Designing a minibinder for a NadR/Ttd14 AAA domain protein

This site on a NadR/Ttd14 AAA domain-containing protein from Chloroflexota mixes oily side chains with positive charges. Tryptophan and leucine lie among arginines and a lysine, so a binder must cover nonpolar surface while giving the charged groups a partner or access to water. All structures and binding effects described here come from prediction rather than measurement.

Target sequence: MLVVVVGPCGSGKSTLVARLQTAGYQARAVAQEHSRIPELWRHGGQPDALIYLDASPSTITYRRQNDFPRWLYDKQVRRLESARQHATLYLQTDDLAAAVVQQRVLEHLEQTTTSTTDEAGRADHVQRPGIRRDAALD

Starting binder, 85 residues: QEITADDIDRALRRVMADEEFRRKNPDSSRLREAQRGLRENVALFRKISPSPLEDILVFDVMMALVEFLGTPGESFEDFIRRKAQ

Structure prediction before any mutation:
Amino acid sequence: MLVVVVGPCGSGKSTLVARLQTAGYQARAVAQEHSRIPELWRHGGQPDALIYLDASPSTITYRRQNDFPRWLYDKQVRRLESARQHATLYLQTDDLAAAVVQQRVLEHLEQTTTSTTDEAGRADHVQRPGIRRDAALD
Amino acid sequence: QEITADDIDRALRRVMADEEFRRKNPDSSRLREAQRGLRENVALFRKISPSPLEDILVFDVMMALVEFLGTPGESFEDFIRRKAQ
Repeated sequence: MLVVVVGPCGSGKSTLVARLQTAGYQARAVAQEHSRIPELWRHGGQPDALIYLDASPSTITYRRQNDFPRWLYDKQVRRLESARQHATLYLQTDDLAAAVVQQRVLEHLEQTTTSTTDEAGRADHVQRPGIRRDAALD
Repeated sequence: QEITADDIDRALRRVMADEEFRRKNPDSSRLREAQRGLRENVALFRKISPSPLEDILVFDVMMALVEFLGTPGESFEDFIRRKAQ
């Protein structure tokens, strides 16, 4: 299961990715907010879960301890347009602690894993241990 | 591969050519200080923007300039050291 995290600067991408990796997921942040490539988020493989973490310009300013002007935020949002349209989960994080963000993402990933298992058929309810998640099991 | 001084210089040229950036940030002594400071502090900037992909680097350079210009009274050396933590 491949998890990709995107969002504007200061939205908490690095913190979430570190927590998901500690939980055993193949997760990475993609710097889509900086790229003119519209779908950089799917380069290197279609993610099974695309997590969009959002934050307002005022929240970003607070977290970064520097002014983050609206025109720069808007520039990032334009670069994130495809990722927002394809996100499997969108979270506005202004008022969410990192632990709450992690909990909601883990719940989403469990549902995604259950849907993948159902697609593979009901006779195979016993999922392989996580050893095979990052292997070429396609 | 690590970001080089030449990569920073190319990124700076692209930022200075960006119409939105130029309109919001007219030429000034602080902007010229920031450009020199980026060229002279490549190692510290690598801690902020490790990716050599040019589009990512250009945006990270733009962000660093915007953030520096928004912190009056701070020298570029103090700014970049603080950001590179």

The binder's fifth helix lies across the site, setting Phe59, Met62, Met63 and Val66 around the target's Leu72. Its second helix meets the target's Trp71, and its acidic residues pair with the target's Arg36, Arg64, Lys75 and Arg78. Every swap is made in the binder, and each trial is compared with the baseline, the best design up to that point.

Trial 1. The Met62→Ile variant is predicted to perform worse against the target than the baseline. From the fifth helix, methionine reaches the target's Trp71, Leu72 and Lys75, whereas isoleucine touches only Trp71. Both are hydrophobic, but isoleucine is shorter and branches near the backbone, which probably denies it the same reach. Met62 stays.

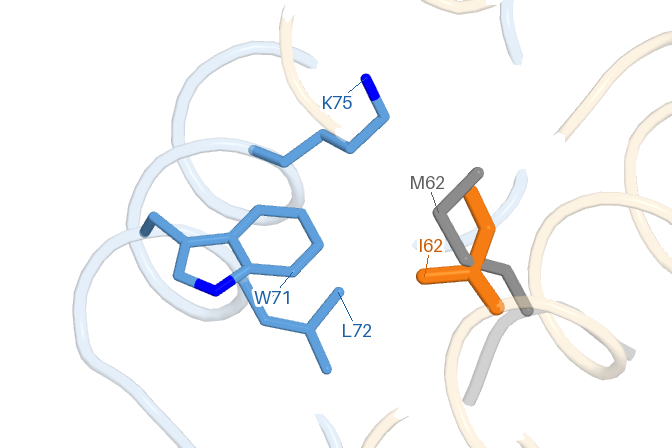
Met62→Ile beside the target's Trp71, Leu72 and Lys75, with the old side chain gray, the new one orange and target residues blue. Dashes in these pictures mark polar contacts in a single prediction; some don't hold up in repeat predictions, and the text doesn't count them.

Trial 2. Phe59→Leu weakens predicted binding. This fifth-helix ring nestles among the target's His34, Leu72, Lys75, Gln76 and Arg79, and leucine keeps only His34 and Gln76. A broad aromatic face can lie against the carbon stems of lysine and arginine, and the smaller side chain seems to leave that space underfilled. Phe59 stays.

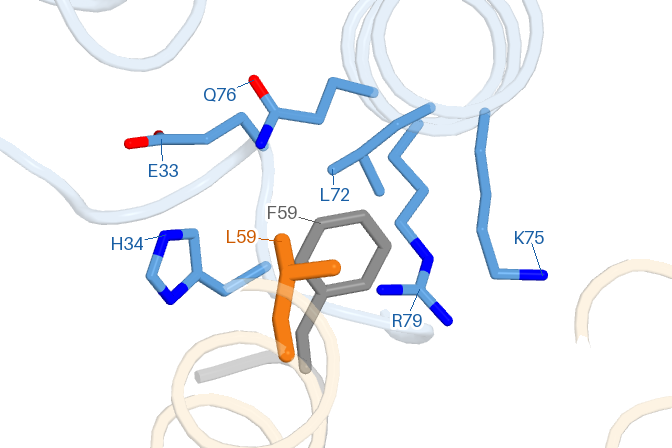
Phe59→Leu among the target's His34, Leu72, Lys75, Gln76 and Arg79.

Trial 3. With Asp18→Tyr + Glu67→Val, the forecast is much poorer binding. In the baseline, loop residue Asp18 forms a salt bridge with the target's Lys75, while Glu67 on the fifth helix forms one with Arg64 and rests against Asn66. The variant cannot be placed reliably on the target. Removing both charge pairs is a plausible cause, though their shares cannot be separated. Neither swap is kept.

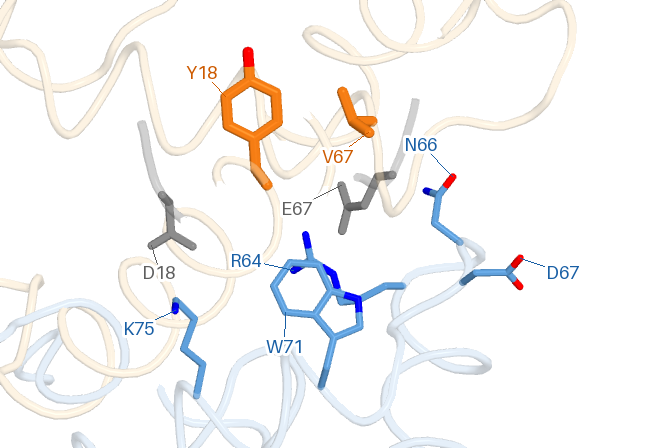
Asp18→Tyr + Glu67→Val laid onto the baseline pose, near the target's Arg64, Asn66 and Lys75.

Trial 4. In the model, Asp18→Ser + Met63→Phe appears to compromise binding severely. No trustworthy arrangement of the complex emerges. Serine cannot replace the salt bridge to the target's Lys75, and a rigid ring may fit badly where the flexible Met63, on the fifth helix, meets the target's Cys9 and Leu72. Either could be responsible, and both are dropped.

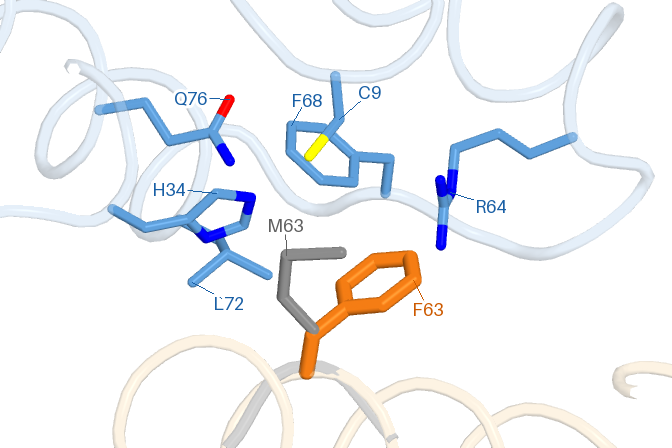
Met63→Phe laid onto the baseline pose, near the target's Cys9, Phe68 and Leu72.

Trial 5. The Lys24→Asn + Gly70→Asp variant is expected to perform on par with the baseline. Asparagine on the second helix lies against the target's Trp71, as lysine does. Gly70, on the fifth helix, has no lasting contact, but aspartate there touches the target's Asp67 and hydrogen-bonds to its backbone, at the price of bringing negative charges together. The binder's Lys83 also loses its proximity to the target's similarly charged Arg64. Gains and costs may cancel, and the baseline stands.

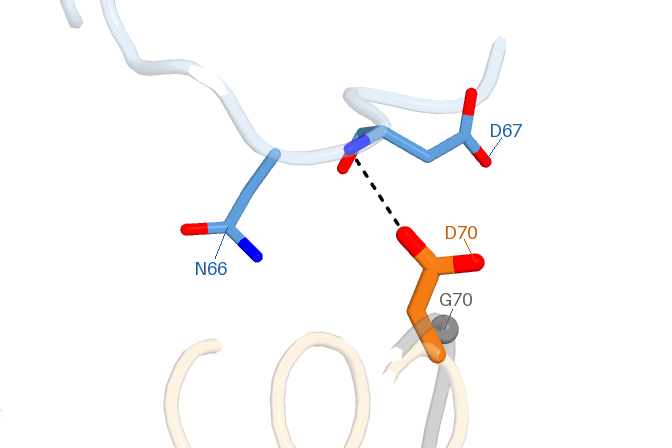
Gly70→Asp next to the target's Asn66 and Asp67.

Trial 6. Lys24→Glu + Met63→Leu strengthens predicted binding. Position 24 still leans on the target's Trp71, now with a charge that may better suit this positive surface. Leu63 gives up methionine's contacts with the target's Cys9 and Leu72 and settles against Phe68, a natural partner for a compact hydrophobic group. The credit cannot be divided, and both swaps enter the baseline.

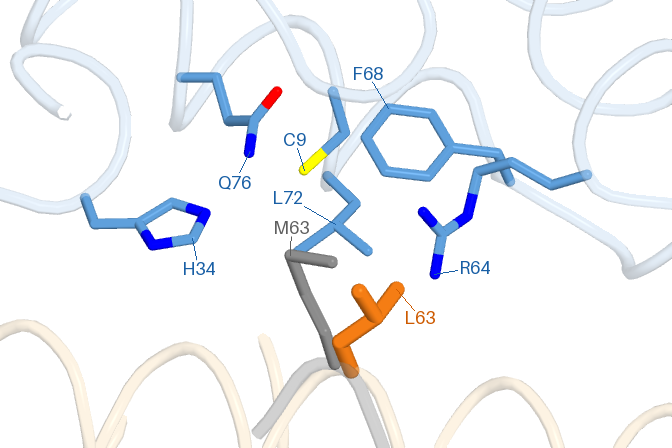
Met63→Leu near the target's Cys9, Phe68 and Leu72.

Trial 7. For Glu67→Gln + Phe79→Arg, the prediction is weaker binding. Gln67 still rests on the target's Asn66 but forms no salt bridge with Arg64. On the sixth helix, Arg79 hydrogen-bonds to that same Asn66, which Phe79 only grazes, and the binder's Ile56 picks up contact with the target's His34. These additions apparently fail to cover the costs, and the pair is discarded.

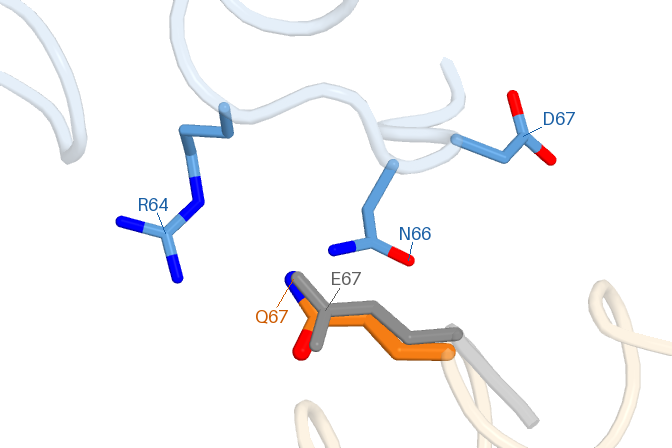
Glu67→Gln, from the paired swap, beside the target's Arg64, Asn66 and Asp67.

Trial 8. According to the calculation, Glu67→Gln alone appears to impair binding. Again the contact with the target's Asn66 survives and the salt bridge to Arg64 disappears. Glutamine has nearly the shape of glutamate without its charge, so this comparison suggests that the charge itself matters. Glu67 is retained.

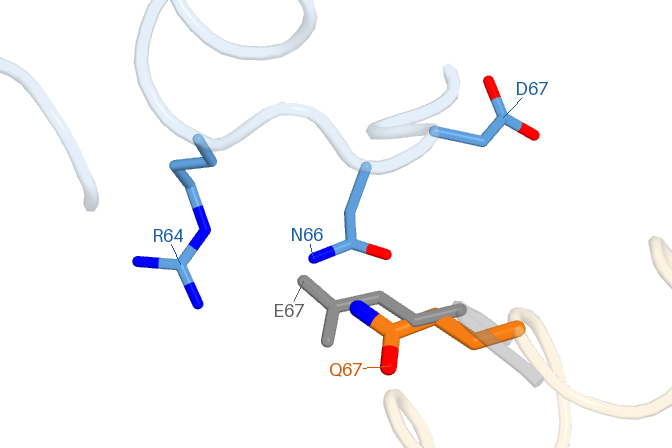
Glu67→Gln on its own, with the target's Arg64, Asn66 and Asp67.

Trial 9. The Asp60→Gly + Leu63→Tyr + Lys83→Ala variant is predicted to fall far below the baseline. Before the swaps, Asp60 brushes the target's His34, Leu63 sits on Phe68, and Lys83 on the sixth helix hydrogen-bonds to Asn66 despite the nearby positive Arg64. Afterward, the model finds no dependable binding position. Glycine may loosen the fifth helix, tyrosine adds bulk and alanine cannot make the hydrogen bond, but no single cause is isolated. All are rejected.

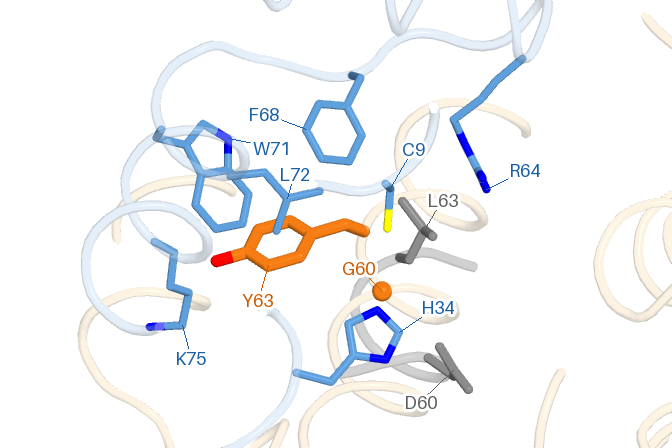
Asp60→Gly + Leu63→Tyr laid onto the baseline pose, near the target's His34, Arg64 and Phe68.

Trial 10. Glu24→Met + Met62→Trp sharply weakens predicted binding. Both original residues touch the target's Trp71, with Met62 also reaching Leu72 and Lys75, and the variant has no convincing docked position. Tryptophan may be too bulky for a space that methionine threads through, although losing the charge at position 24 could also contribute. The baseline is unchanged.

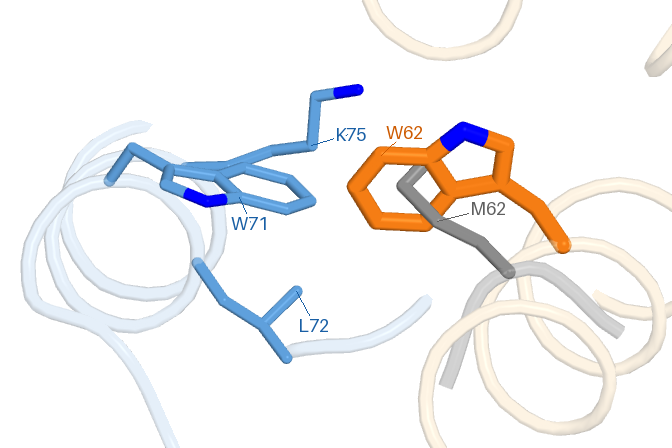
Met62→Trp against the target's Trp71, Leu72 and Lys75.

Trial 11. With Ile56→Leu, modelled binding stays about the same. This fifth-helix residue trades contact with the target's Ala31 for contact with His34. The side chains are equal in size and similarly oily, so one small patch of packing probably replaces another. The baseline keeps Ile56.

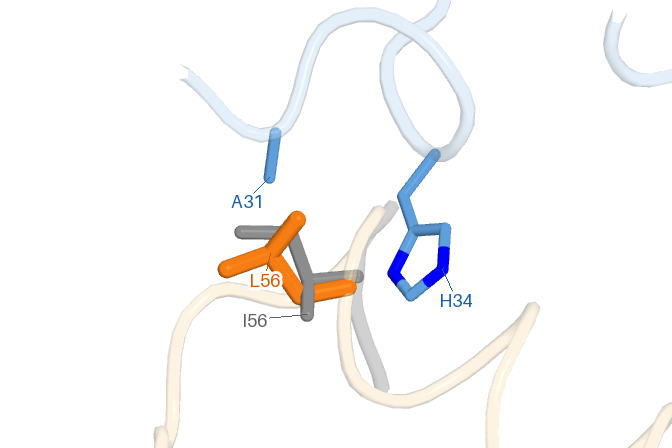
Ile56→Leu beside the target's Ala31 and His34.

Trial 12. In the prediction, Phe59→Tyr appears to reduce binding. Tyrosine meets the same target residues as phenylalanine, namely His34, Leu72, Lys75, Gln76 and Arg79, so the contacts do not explain the decline. One possibility is that its hydroxyl is partly buried without a hydrogen-bond partner. Phe59 remains.

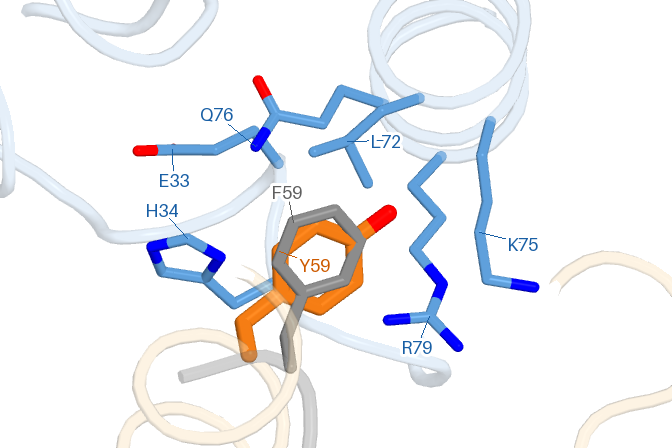
Phe59→Tyr surrounded by the target's His34, Leu72, Lys75, Gln76 and Arg79.

Trial 13. The Asp60→Gln variant is expected to outperform the baseline. Aspartate on the fifth helix only skims the target's His34, and glutamine lightly touches both His34 and Leu137. Elsewhere, the binder's Ile56 gains contact with the target's His34 and Val66 with Leu72, while Asp55 loses a hydrogen bond to the backbone of Arg36. The longer, neutral side chain may help the helix seat itself, since its own contacts are faint. Gln60 joins the baseline.

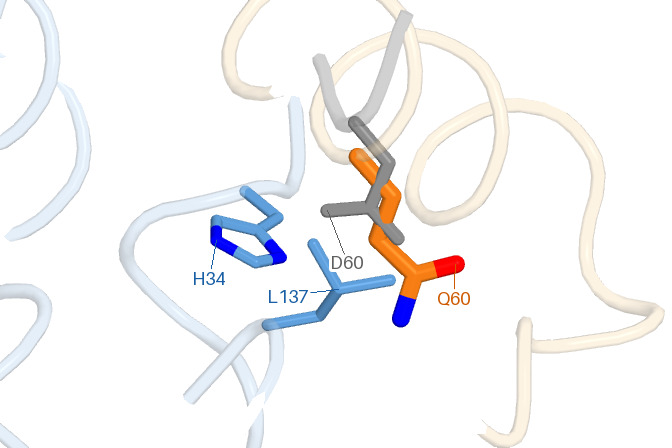
Asp60→Gln near the target's His34 and Leu137.

Trial 14. Arg14→Lys + Glu24→Asp + Leu63→Tyr lowers predicted binding. On the first helix, Lys14 avoids the close approach of Arg14 to the target's positive Arg36. Asp24 keeps contact with the target's Trp71 and adds a hydrogen bond to it. Where Leu63 meets the target's Phe68 and Leu137, tyrosine spreads over Cys9, Arg64, Phe68 and Leu72 and hydrogen-bonds to Arg64. These changes look favorable and leave the outcome unexplained, a reminder that more contact need not mean a better design. None is adopted.

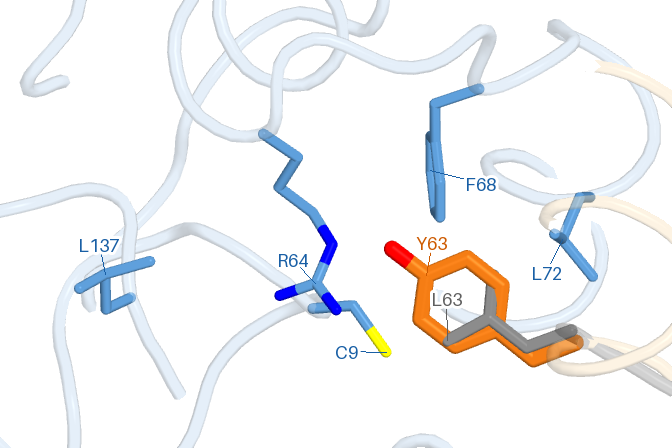
Leu63→Tyr among the target's Cys9, Arg64, Phe68, Leu72 and Leu137.

Trial 15. For Phe21→Trp + Glu24→Ser + Glu67→Ser, the model predicts much weaker binding. The binder shifts on the target, and none of the new residues holds a stable contact. Positions 21 and 24 on the second helix leave the target's Trp71, position 67 leaves Arg64 and Asn66, and Asp55 loses its salt bridge to Arg36. Disturbing several anchors together probably unseats the binder, and the swaps are dropped.

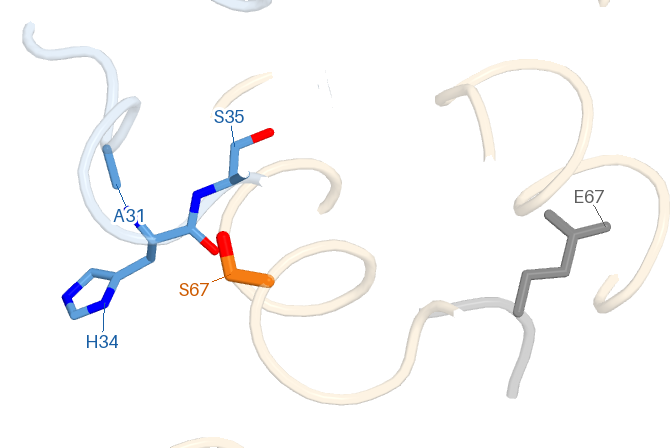
Glu67→Ser with the old binder laid onto the new pose, alongside the target's Ala31, His34 and Ser35.

Trial 16. By the calculation, Asp55→Lys appears to damage binding badly. Aspartate, early in the fifth helix, lies against the target's Arg36 and forms a salt bridge with it. With lysine, no reliable complex is predicted. The reversal would put a positive charge beside that arginine, which the binder's Arg14 already approaches, so repulsion is a likely cause. Asp55 stays.

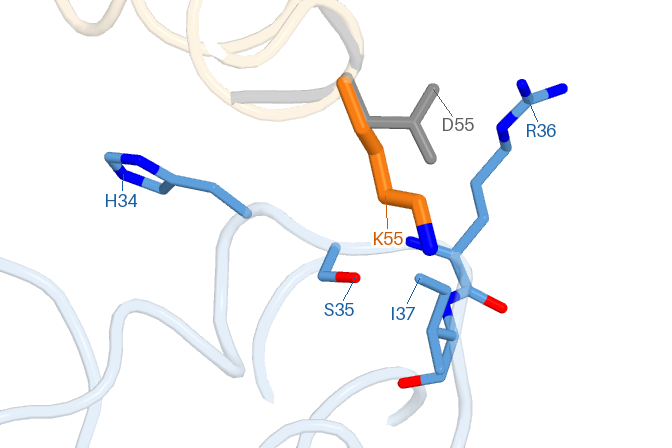
Asp55→Lys laid onto the baseline pose, by the target's His34, Ser35, Arg36 and Ile37.

Trial 17. The Asn25→Met + Ile56→Leu + Thr71→Ser variant is predicted to perform far better than the baseline. In the loop after the second helix, Met25 rests on the target's Trp71, which asparagine scarcely reaches, while the binder's Phe21 loses that contact. Leu56 keeps the target's Ala31 and His34 and adds Ser35. Loop residue Ser71, like threonine, merely brushes the target's Asn66. Asp55 exchanges its salt bridge for hydrogen bonds to the target's Ser35 and the backbone of Arg36. Methionine against an aromatic ring is an attractive explanation, especially as Ile56→Leu is neutral in an earlier baseline, but no variant isolates it. All three swaps are carried forward.

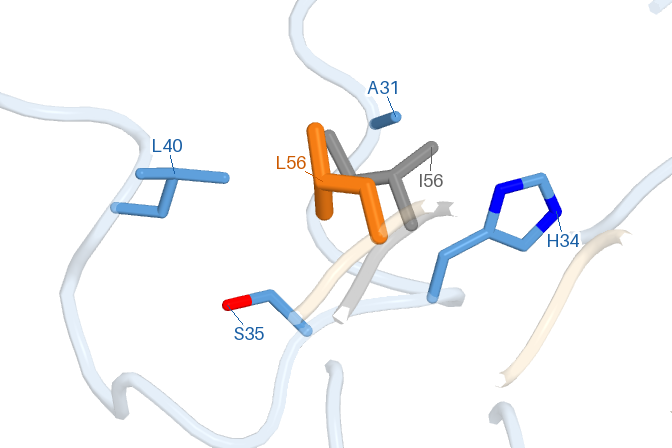
Ile56→Leu near the target's Ala31, His34, Ser35 and Leu40.

The best design overall carries Lys24→Glu + Asn25→Met + Ile56→Leu + Asp60→Gln + Met63→Leu + Thr71→Ser. Its predicted binding is far better than that of the start, and its interface is modelled with confidence.

Final sequence: QEITADDIDRALRRVMADEEFRREMPDSSRLREAQRGLRENVALFRKISPSPLEDLLVFQVMLALVEFLGSPGESFEDFIRRKAQ

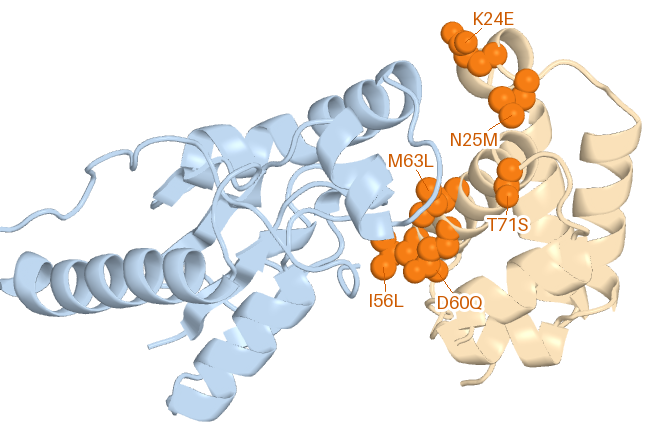
The whole final complex, with the target pale blue, the binder pale orange and side chains that differ from the start as orange spheres.

The predictions favor a closely fitted hydrophobic face on the binder's fifth helix. Position 59 prefers phenylalanine between the target's His34, Leu72 and Arg79, and position 62 prefers flexible methionine against Trp71 and Lys75. Leu63 covers the target's Phe68, Val66 meets Pro69, Trp71 and Leu72, and either leucine or isoleucine suits position 56. Neutral glutamine does better than aspartate at 60. The binder's Glu24 and Met25 help cover the target's Trp71, though each arrives with other swaps.

Around that core, the favored designs answer the target's positive charges with acids. The clearest evidence is for the binder's Glu67 opposite Arg64. Asp18 and Glu20 pair with the target's Lys75, and Glu20 also with Arg78, but neither is tested alone. Asp55 suits the target's Ser35 and Arg36 even when it makes hydrogen bonds instead of a salt bridge.

The predictions disfavor lysine at binder position 55, loss of charge at 67, leucine or tyrosine at 59, and isoleucine at 62. Aromatic rings at 62 or 63 also call for caution, since every variant with one fares worse, although always in combination with other swaps.